Substitutions in a nanobody designed against a Kroppenstedtia Asp23 family protein

Target sequence: MGAPEREVQGALEAAVAAAAANTEGIQKVTGCEVEVKSPESLVREGERAVTVRLKMVVEYGANIPEVGKRVAGGVRQTIFRISGWGLSEIVLEVEDVYLPDHTAEEGPEKG

Starting nanobody sequence: QVQLQESGGGLVQAGGSLRLSCAASGSIPSSLYMGWYRQAPGKEREFVAGISRDGSTYYADSVKGRFTISRDNAKNTVYLQMNSLKPEDTAVYYCAVYWILTLGDGDVTLVIIDYWGQGTQVTVSS

Modelled complex:
Amino acid sequence: MGAPEREVQGALEAAVAAAAANTEGIQKVTGCEVEVKSPESLVREGERAVTVRLKMVVEYGANIPEVGKRVAGGVRQTIFRISGWGLSEIVLEVEDVYLPDHTAEEGPEKG
Amino acid sequence: QVQLQESGGGLVQAGGSLRLSCAASGSIPSSLYMGWYRQAPGKEREFVAGISRDGSTYYADSVKGRFTISRDNAKNTVYLQMNSLKPEDTAVYYCAVYWILTLGDGDVTLVIIDYWGQGTQVTVSS
Repeated sequence: MGAPEREVQGALEAAVAAAAANTEGIQKVTGCEVEVKSPESLVREGERAVTVRLKMVVEYGANIPEVGKRVAGGVRQTIFRISGWGLSEIVLEVEDVYLPDHTAEEGPEKG
Repeated sequence: QVQLQESGGGLVQAGGSLRLSCAASGSIPSSLYMGWYRQAPGKEREFVAGISRDGSTYYADSVKGRFTISRDNAKNTVYLQMNSLKPEDTAVYYCAVYWILTLGDGDVTLVIIDYWGQGTQVTVSS
């Protein structure tokens, strides 16, 4: 009923957050929400779509679009391995950029 | 670094109009979109409208026909004209800079929200 799906959704959120946090260019993940779209929204029998919202801190100098693609790829694979479901949309919210606070070695500070 | 400053919010009666502005300081990369999100009390931020660098516009269904997004490239500024306002439009409106990308085969939409403004309050009374 609702409890087994909530347990899968919780496992997905934990695994998705871990996959994102382990991605090159990511300092840490500060938020993760996973939503499983209802079958009545998709009309196809047995099909389920997952949307993900992540909040993250990226490393200074990271190429944001490329890091985002890496995160999205890892998250897609993680969702498929755990649930067999597909990722349809992922929203990545960059909350901050990690700055190593050593001004003498890295030139002028930004942000 | 890009910094965003919103202005133009306020209190207006239902049916009224407001025009929001978002001025960007610094260089905006050519591949970025600018747009507006809003957050009502107790709700998540939601997309309102966006405009690409080439001028293509995008709107949430709830605001189509009532809101118009535009940009002035010389001033690095994006505007949101809000007409026929409803109490349901009450929210803090945030300017954002973001990418919209797809993964390999086009099956996955990736949205990356890179910068947010401080927000401007819009209150629509009945």

The target was an Asp23 family protein of cell envelope-related function, or possibly one domain of it. Its site comprised a strand running from Glu89 to Val94, the preceding loop residues Leu87 and Ser88, and an adjacent helical face spanning Ile64 to Arg76. In the starting nanobody, CDR3 residues 109 to 113 paired with that strand through backbone hydrogen bonds, while hydrophobic CDR3 side chains lay against the helical face.

All structures and outcomes described here were computed, and no affinity was measured. Residues are numbered sequentially along each chain, without an antibody numbering scheme. Every substitution was made in the binder, and each design was compared with its parent, the best design up to that point.

1. The first design changed valine 108 to isoleucine, at a CDR3 position touching target Arg76 and Leu87. Predicted binding was unchanged, and the starting design remained the parent. Isoleucine met the same residues, so its extra carbon apparently added little. Elsewhere, binder Leu101 lost contact with target Pro65, and binder Leu103 and Leu110 with target Ala72.

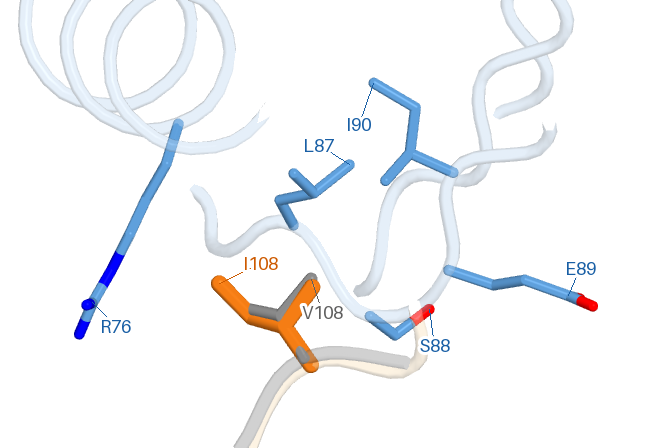
Valine 108 to isoleucine near target Arg76 and Leu87, with the old side chain in gray, the new one in orange and target residues in blue. Dashes in these pictures mark polar contacts in a single prediction; the description keeps to bonds found in a majority of the models.

2. Tyrosine 58 to lysine, in CDR2, was combined with leucine 101 to phenylalanine, in CDR3. The tyrosine had no lasting contact with the target, whereas the leucine rested on target Pro65 and Lys69. Computed binding went up, and this design became the parent. Lys58 stayed clear of the target, Phe101 kept the leucine's partners, and binder Leu103 moved off target Ala72. An aromatic ring may cover the proline ring and lysine methylenes more fully, although neither substitution was tested alone.

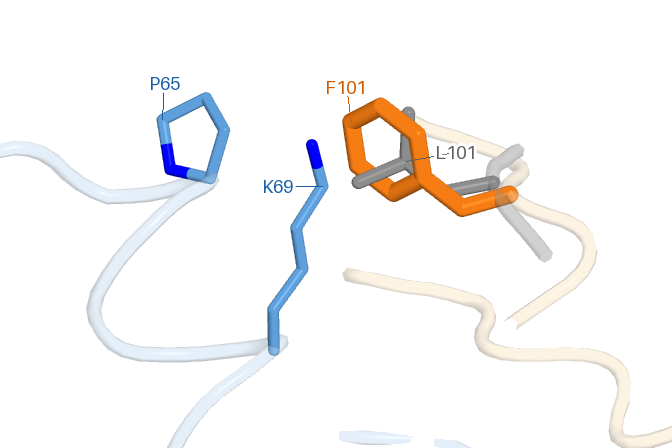
Leucine 101 to phenylalanine beside target Pro65 and Lys69.

3. This design changed phenylalanine 101 to glutamate, aspartate 105 to tyrosine and isoleucine 113 to methionine. Phe101 had covered target Pro65 and Lys69, Asp105 had no regular partner, and Ile113 had touched target Val91 while its backbone bonded to Leu92 and Val94. The predicted effect was strongly negative, and the parent was kept. No reliable binding arrangement emerged. A charge on the nonpolar patch and a more flexible residue in the paired strand could both have contributed.

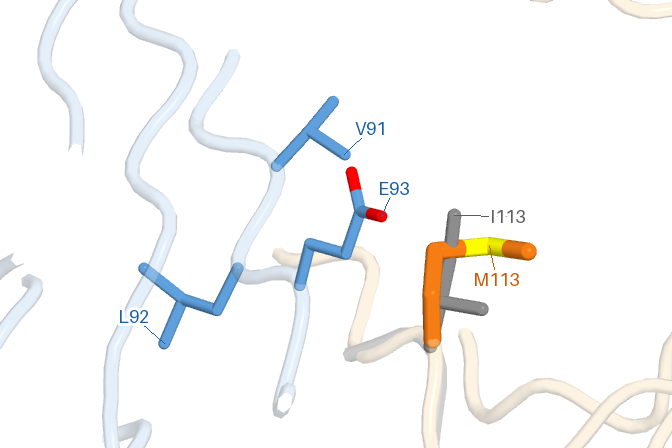
Isoleucine 113 to methionine near target Val91, Leu92 and Glu93.

4. Phenylalanine 101 to methionine, valine 108 to isoleucine and valine 111 to tyrosine were introduced together. The first two old residues touched target Pro65 and Lys69, and Arg76 and Leu87, respectively; Val111 lay against target Val91 and shared backbone bonds with Ile90 and Leu92. The design was a poorer predicted binder and was set aside. These contacts all survived, and Tyr111 also reached target Glu89, so the contacts did not explain the decline. Because Ile108 had been neutral alone, the changes at 101 and 111 were the likelier causes.

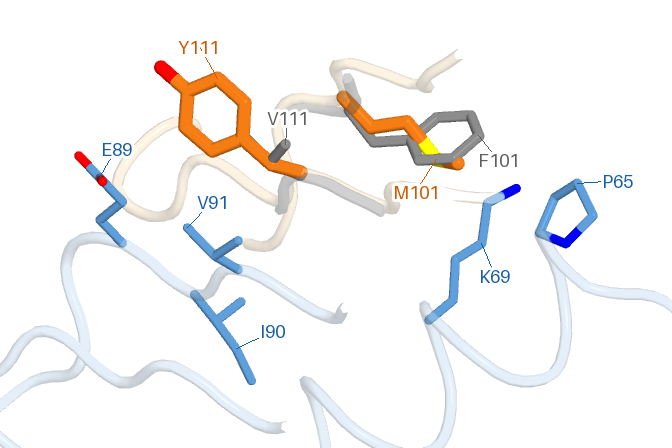
Valine 111 to tyrosine and phenylalanine 101 to methionine, with target Pro65, Lys69, Glu89 and Val91.

5. The next substitutions were aspartate 105 to asparagine, threonine 109 to valine and isoleucine 112 to glutamate. Asp105 lacked a steady partner, the Thr109 backbone bonded to target Ser88 and Ile90, and Ile112 touched target Pro65. Predicted binding was sharply reduced, leaving the parent in place. The complex could not be modelled with confidence. Glu112 was the most plausible cause, since it would bring a carboxylate into the hydrophobic seam between the target's helix and strand, but it was not isolated.

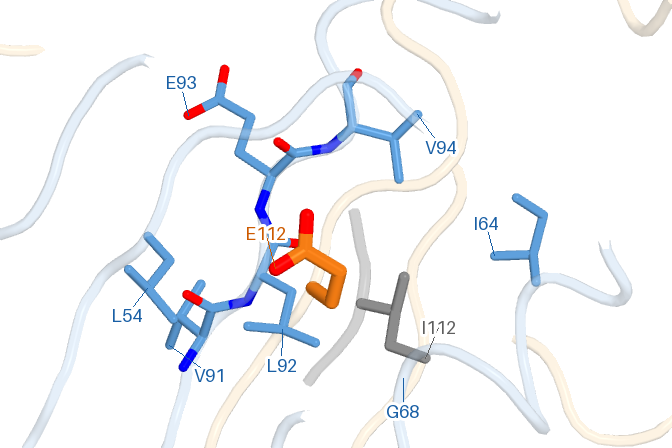
Isoleucine 112 to glutamate, laid onto the parent's pose, near target Ile64, Gly68, Leu92 and Val94.

6. Threonine 109 to asparagine was paired with leucine 110 to tyrosine. Thr109 made backbone bonds to target Ser88 and Ile90, and Leu110 sat among target Gly68, Lys69, Ala72, Ile90 and Leu92. The design ranked far lower and was not carried forward. Its position on the target was uncertain. The recess holding leucine may have been too tight for a rigid ring with a polar tip, though a contribution from the asparagine could not be excluded.

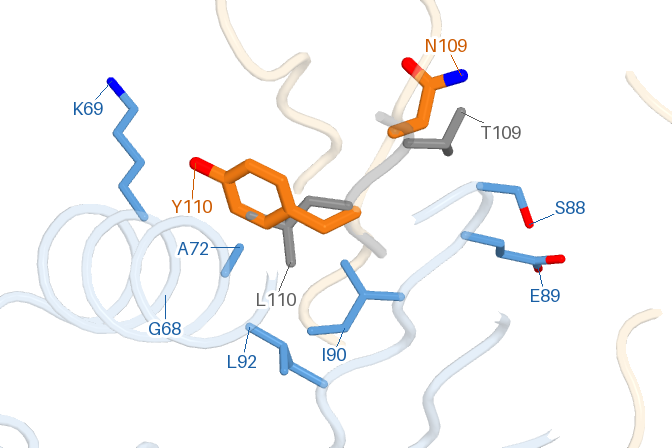
Leucine 110 to tyrosine and threonine 109 to asparagine, near target Gly68, Ala72, Ser88, Ile90 and Leu92.

7. Valine 108 to isoleucine was tested alone on the current parent, where the valine still touched target Arg76 and Leu87. Computed binding stayed level, and the parent was retained. Isoleucine kept those partners, and binder Asp114 came against target Ile64. This edge of the site seemed to accept either branched side chain.

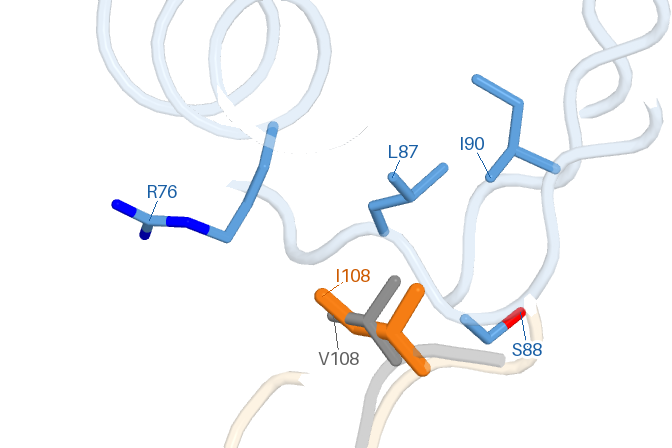
Valine 108 to isoleucine beside target Arg76, Leu87 and Ser88.

8. Isoleucine 113 to valine shortened a side chain that touched target Val91, at a position whose backbone paired with target Leu92 and Val94. The predicted effect was neutral, so the parent stood. The Val91 contact disappeared but the pairing held; binder Asp114 touched target Ile64, and binder Trp116 bonded to the backbone of target Val94. Valine, also beta-branched, probably supported the strand equally well.

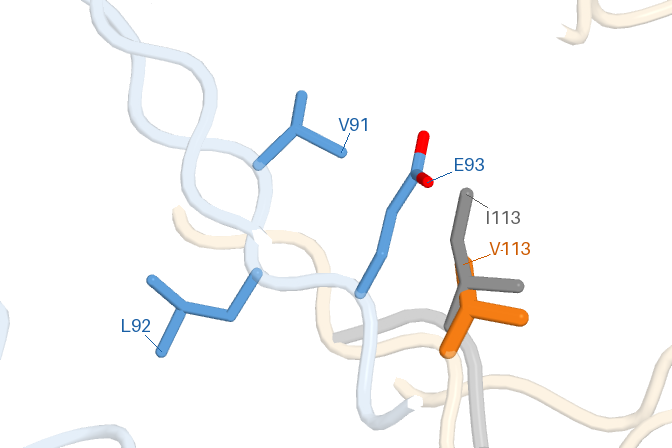
Isoleucine 113 to valine opposite target Val91, Leu92 and Glu93.

9. Tryptophan 99 to tyrosine altered the CDR3 ring that rested on target Pro65. The design ranked alongside the parent and did not replace it. Tyrosine maintained the proline contact, and binder Asp114 again met target Ile64. The full width of the indole was apparently unnecessary.

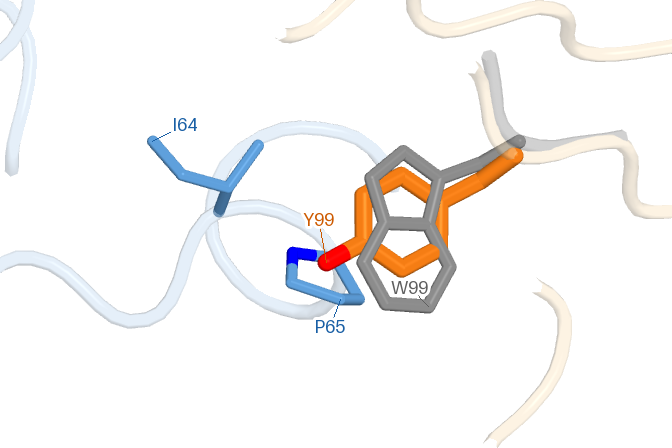
Tryptophan 99 to tyrosine next to target Ile64 and Pro65.

10. This design combined valine 108 to isoleucine, leucine 110 to valine and isoleucine 112 to threonine. Val108 had touched target Arg76 and Leu87, Leu110 had filled the recess between target helix and strand, and Ile112 had met target Pro65. Computed binding went down steeply, and the parent was kept. No dependable complex was obtained. With Ile108 tolerated alone, the likely cause was a seam left underfilled by the shorter Val110, the smaller and more polar Thr112, or both.

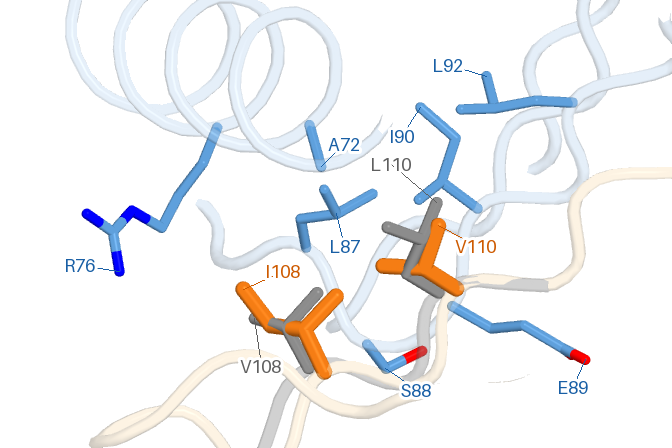
Leucine 110 to valine and valine 108 to isoleucine, with target Ala72, Arg76, Leu87, Ile90 and Leu92.

11. Aspartate 105 to serine accompanied threonine 109 to leucine. The aspartate had no persistent contact, and the threonine bonded to target Ser88 and Ile90 through its backbone. Predicted binding was unchanged, as was the parent. Ser105 remained free, while Leu109 preserved the bonds and leaned against target Glu89. Position 109 thus appeared to contribute mainly through its backbone.

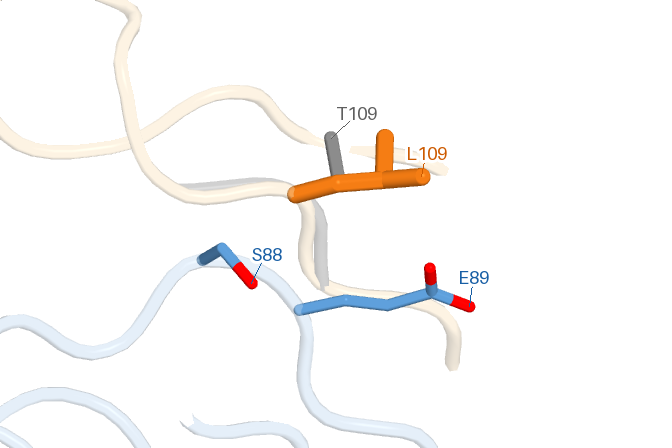
Threonine 109 to leucine beside target Ser88 and Glu89.

12. Aspartate 114 to leucine replaced a CDR3 residue that only grazed target Ile64 and Val94. Predicted binding was greatly improved, and the design became the new parent. Leu114 settled against target Val94. Binder Glu44, in the framework, formed a salt bridge with target Arg53 while also nearing the like-charged target Glu35, and binder Asp107 gained a backbone hydrogen bond with target Arg48. The substitution probably removed the cost of stripping water from a carboxylate beside nonpolar residues, and extended the hydrophobic seam.

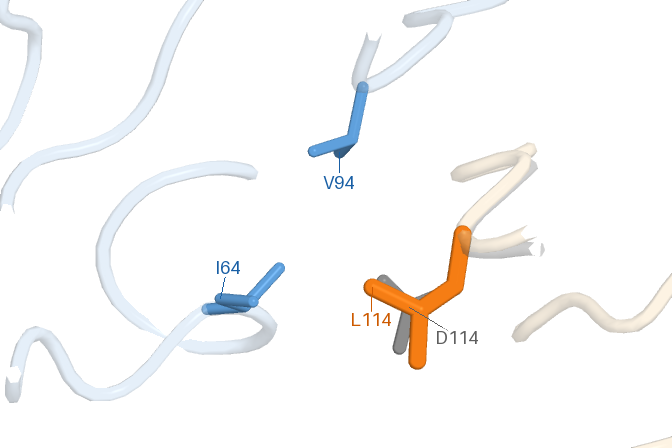
Aspartate 114 to leucine near target Ile64 and Val94.

13. Leucine 103 to isoleucine, threonine 109 to asparagine and leucine 114 to valine were made together. Leu103 had brushed target Lys69 and Ala72, Thr109 had paired with target Ser88 and Ile90 and touched Glu89, and Leu114 had rested on target Val94. The net predicted effect was neutral, and the parent was retained. Ile103 met target Ala72, Asn109 kept the threonine's contacts, and Val114 touched target Ile64 and Val94. Binder Ile112 and Ile113 also reached target Gly68 and Val91, respectively. A smaller nonpolar residue seemed sufficient at 114, and the tolerance of Asn109 pointed to Tyr110 as the main problem in design 6.

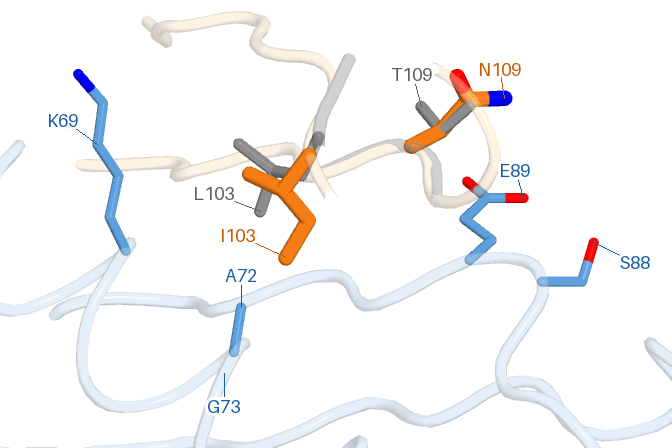
Threonine 109 to asparagine and leucine 103 to isoleucine, with target Lys69, Ala72, Ser88 and Glu89.

14. Tryptophan 99 to methionine removed a ring that now touched target Ile64 and Pro65. Computed binding held steady, and the parent stayed. Met99 touched only the proline, while binder Leu114 took up contact with target Ile64. The salt bridge from binder Glu44 and the contact of binder Ile112 with target Pro65 were lost. Nonpolar cover at 99 appeared adequate without aromaticity.

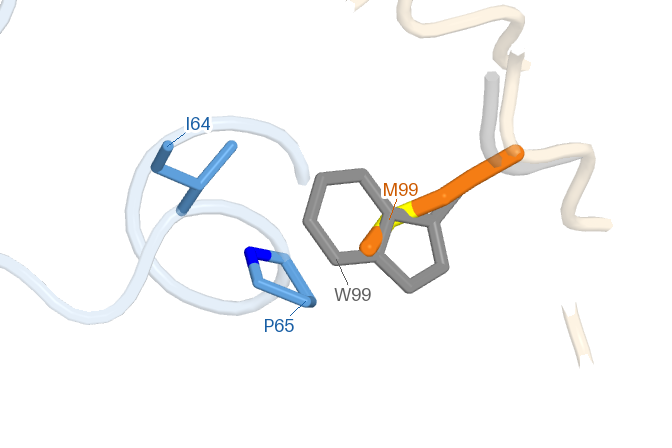
Tryptophan 99 to methionine beside target Ile64 and Pro65.

15. This design carried leucine 103 to phenylalanine, glycine 106 to aspartate and isoleucine 113 to valine. Leu103 had made glancing contact with target Lys69 and Ala72, and Gly106 with target Arg48; Ile113 had paired with target Leu92 and Val94 and touched Glu93. It ranked about level with the parent and was not adopted. Phe103 lay against target Ala72 and Arg76, and Asp106 made a salt bridge with Arg76 and a backbone hydrogen bond with Arg48. Val113 kept only the pairing, binder Ile112 reached target Leu92, and binder Glu44 lost its salt bridge. The new contacts may have been too exposed to matter, or offset by the losses.

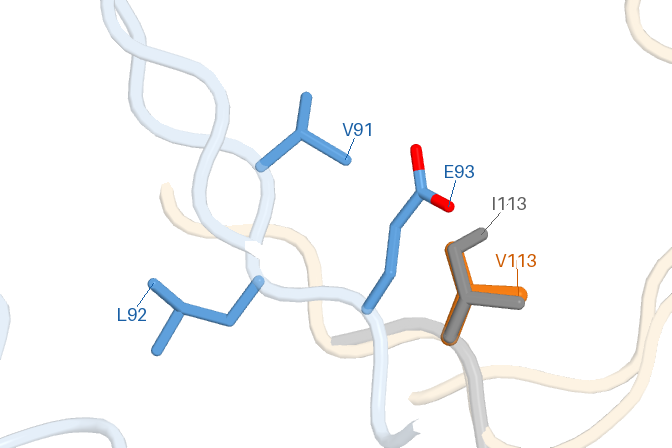
Isoleucine 113 to valine across from target Val91, Leu92 and Glu93.

16. Isoleucine 113 to methionine was tested alone, at the position that touched target Glu93 and paired with target Leu92 and Val94. The predicted effect was negative, and the parent was kept. Methionine retained these contacts, but binder Trp116 lost its hydrogen bond to target Glu93. Since valine had been tolerated, the loss of beta-branching, which favors an extended strand, was a plausible reason.

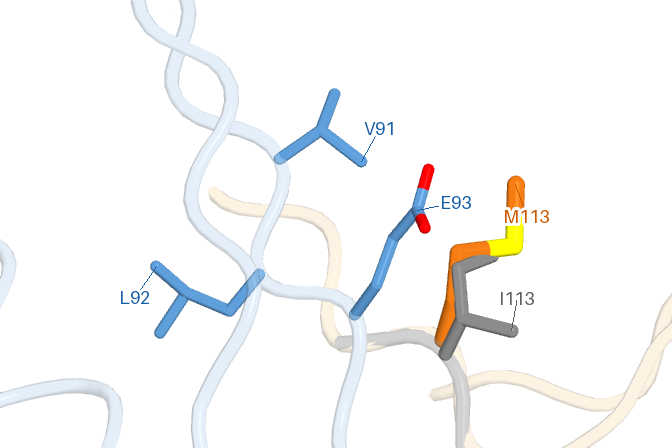
Isoleucine 113 to methionine alongside target Val91, Leu92 and Glu93.

17. Serine 31 to aspartate, in CDR1, was combined with isoleucine 100 to tyrosine and valine 108 to isoleucine, in CDR3. Ser31 and Ile100 had no consistent target contact, and Val108 touched only target Leu87 in this parent. The design was a better predicted binder and was carried forward. Asp31 and Tyr100 stayed off the target, Ile108 reached target Arg76 as well as Leu87, and binder Ile112 gained contact with target Leu92. These modest changes did not clearly explain the gain, as Ile108 had been neutral in earlier parents; the other substitutions may have influenced the loop's shape indirectly.

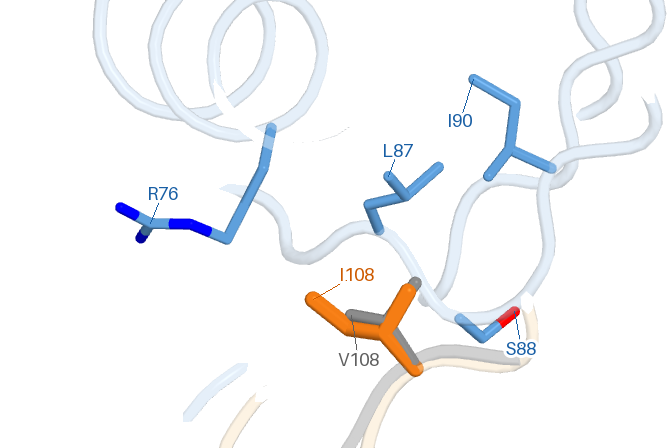
Valine 108 to isoleucine with target Arg76, Leu87 and Ile90.

Design 17 was the best overall, with a confidently modelled interface and far better predicted binding than the starting nanobody. It carried Asp31, Lys58, Tyr100, Phe101, Ile108 and Leu114.

Final nanobody sequence: QVQLQESGGGLVQAGGSLRLSCAASGSIPSDLYMGWYRQAPGKEREFVAGISRDGSTKYADSVKGRFTISRDNAKNTVYLQMNSLKPEDTAVYYCAVYWYFTLGDGDITLVIILYWGQGTQVTVSS

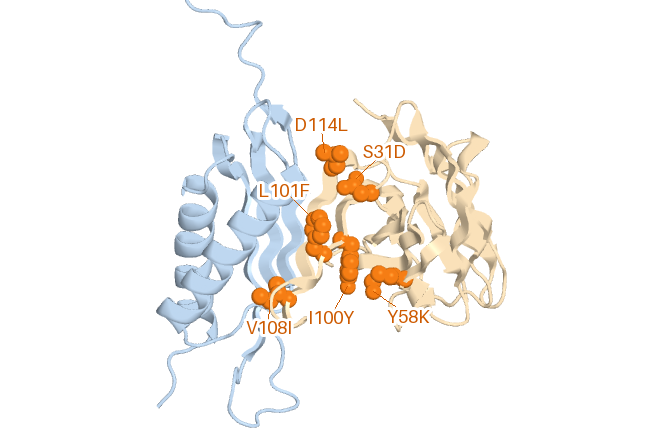
The final complex, with the target in pale blue, the binder in pale orange and the side chains that differ from the start as orange spheres.

For this target, the predictions favored a CDR3 strand whose residues 109, 111 and 113 paired through the backbone with target Ser88, Ile90, Leu92 and Val94. Position 109 accepted varied side chains, 113 preferred beta-branched isoleucine or valine to methionine, and 111 was best left as valine on the limited evidence available. Between these, binder Leu110 and Ile112 filled the seam between target helix and strand. A nonpolar residue at 114, against target Val94, gave the clearest predicted gain from a single substitution.

Around this core, the predictions favored phenylalanine at 101 over target Pro65 and Lys69, an aromatic residue or methionine at 99, and isoleucine or valine at 108 beside target Arg76 and Leu87. In the framework, binder Trp116 bonded to target Glu93 and binder Glu44 to target Arg53, though neither was varied. Additional contacts from 103 and 106 brought no evident benefit. The predictions argued against aspartate at 114 and, from combined substitutions only, against glutamate at 101, a charged or polar residue at 112, and a bulkier or shorter replacement for Leu110.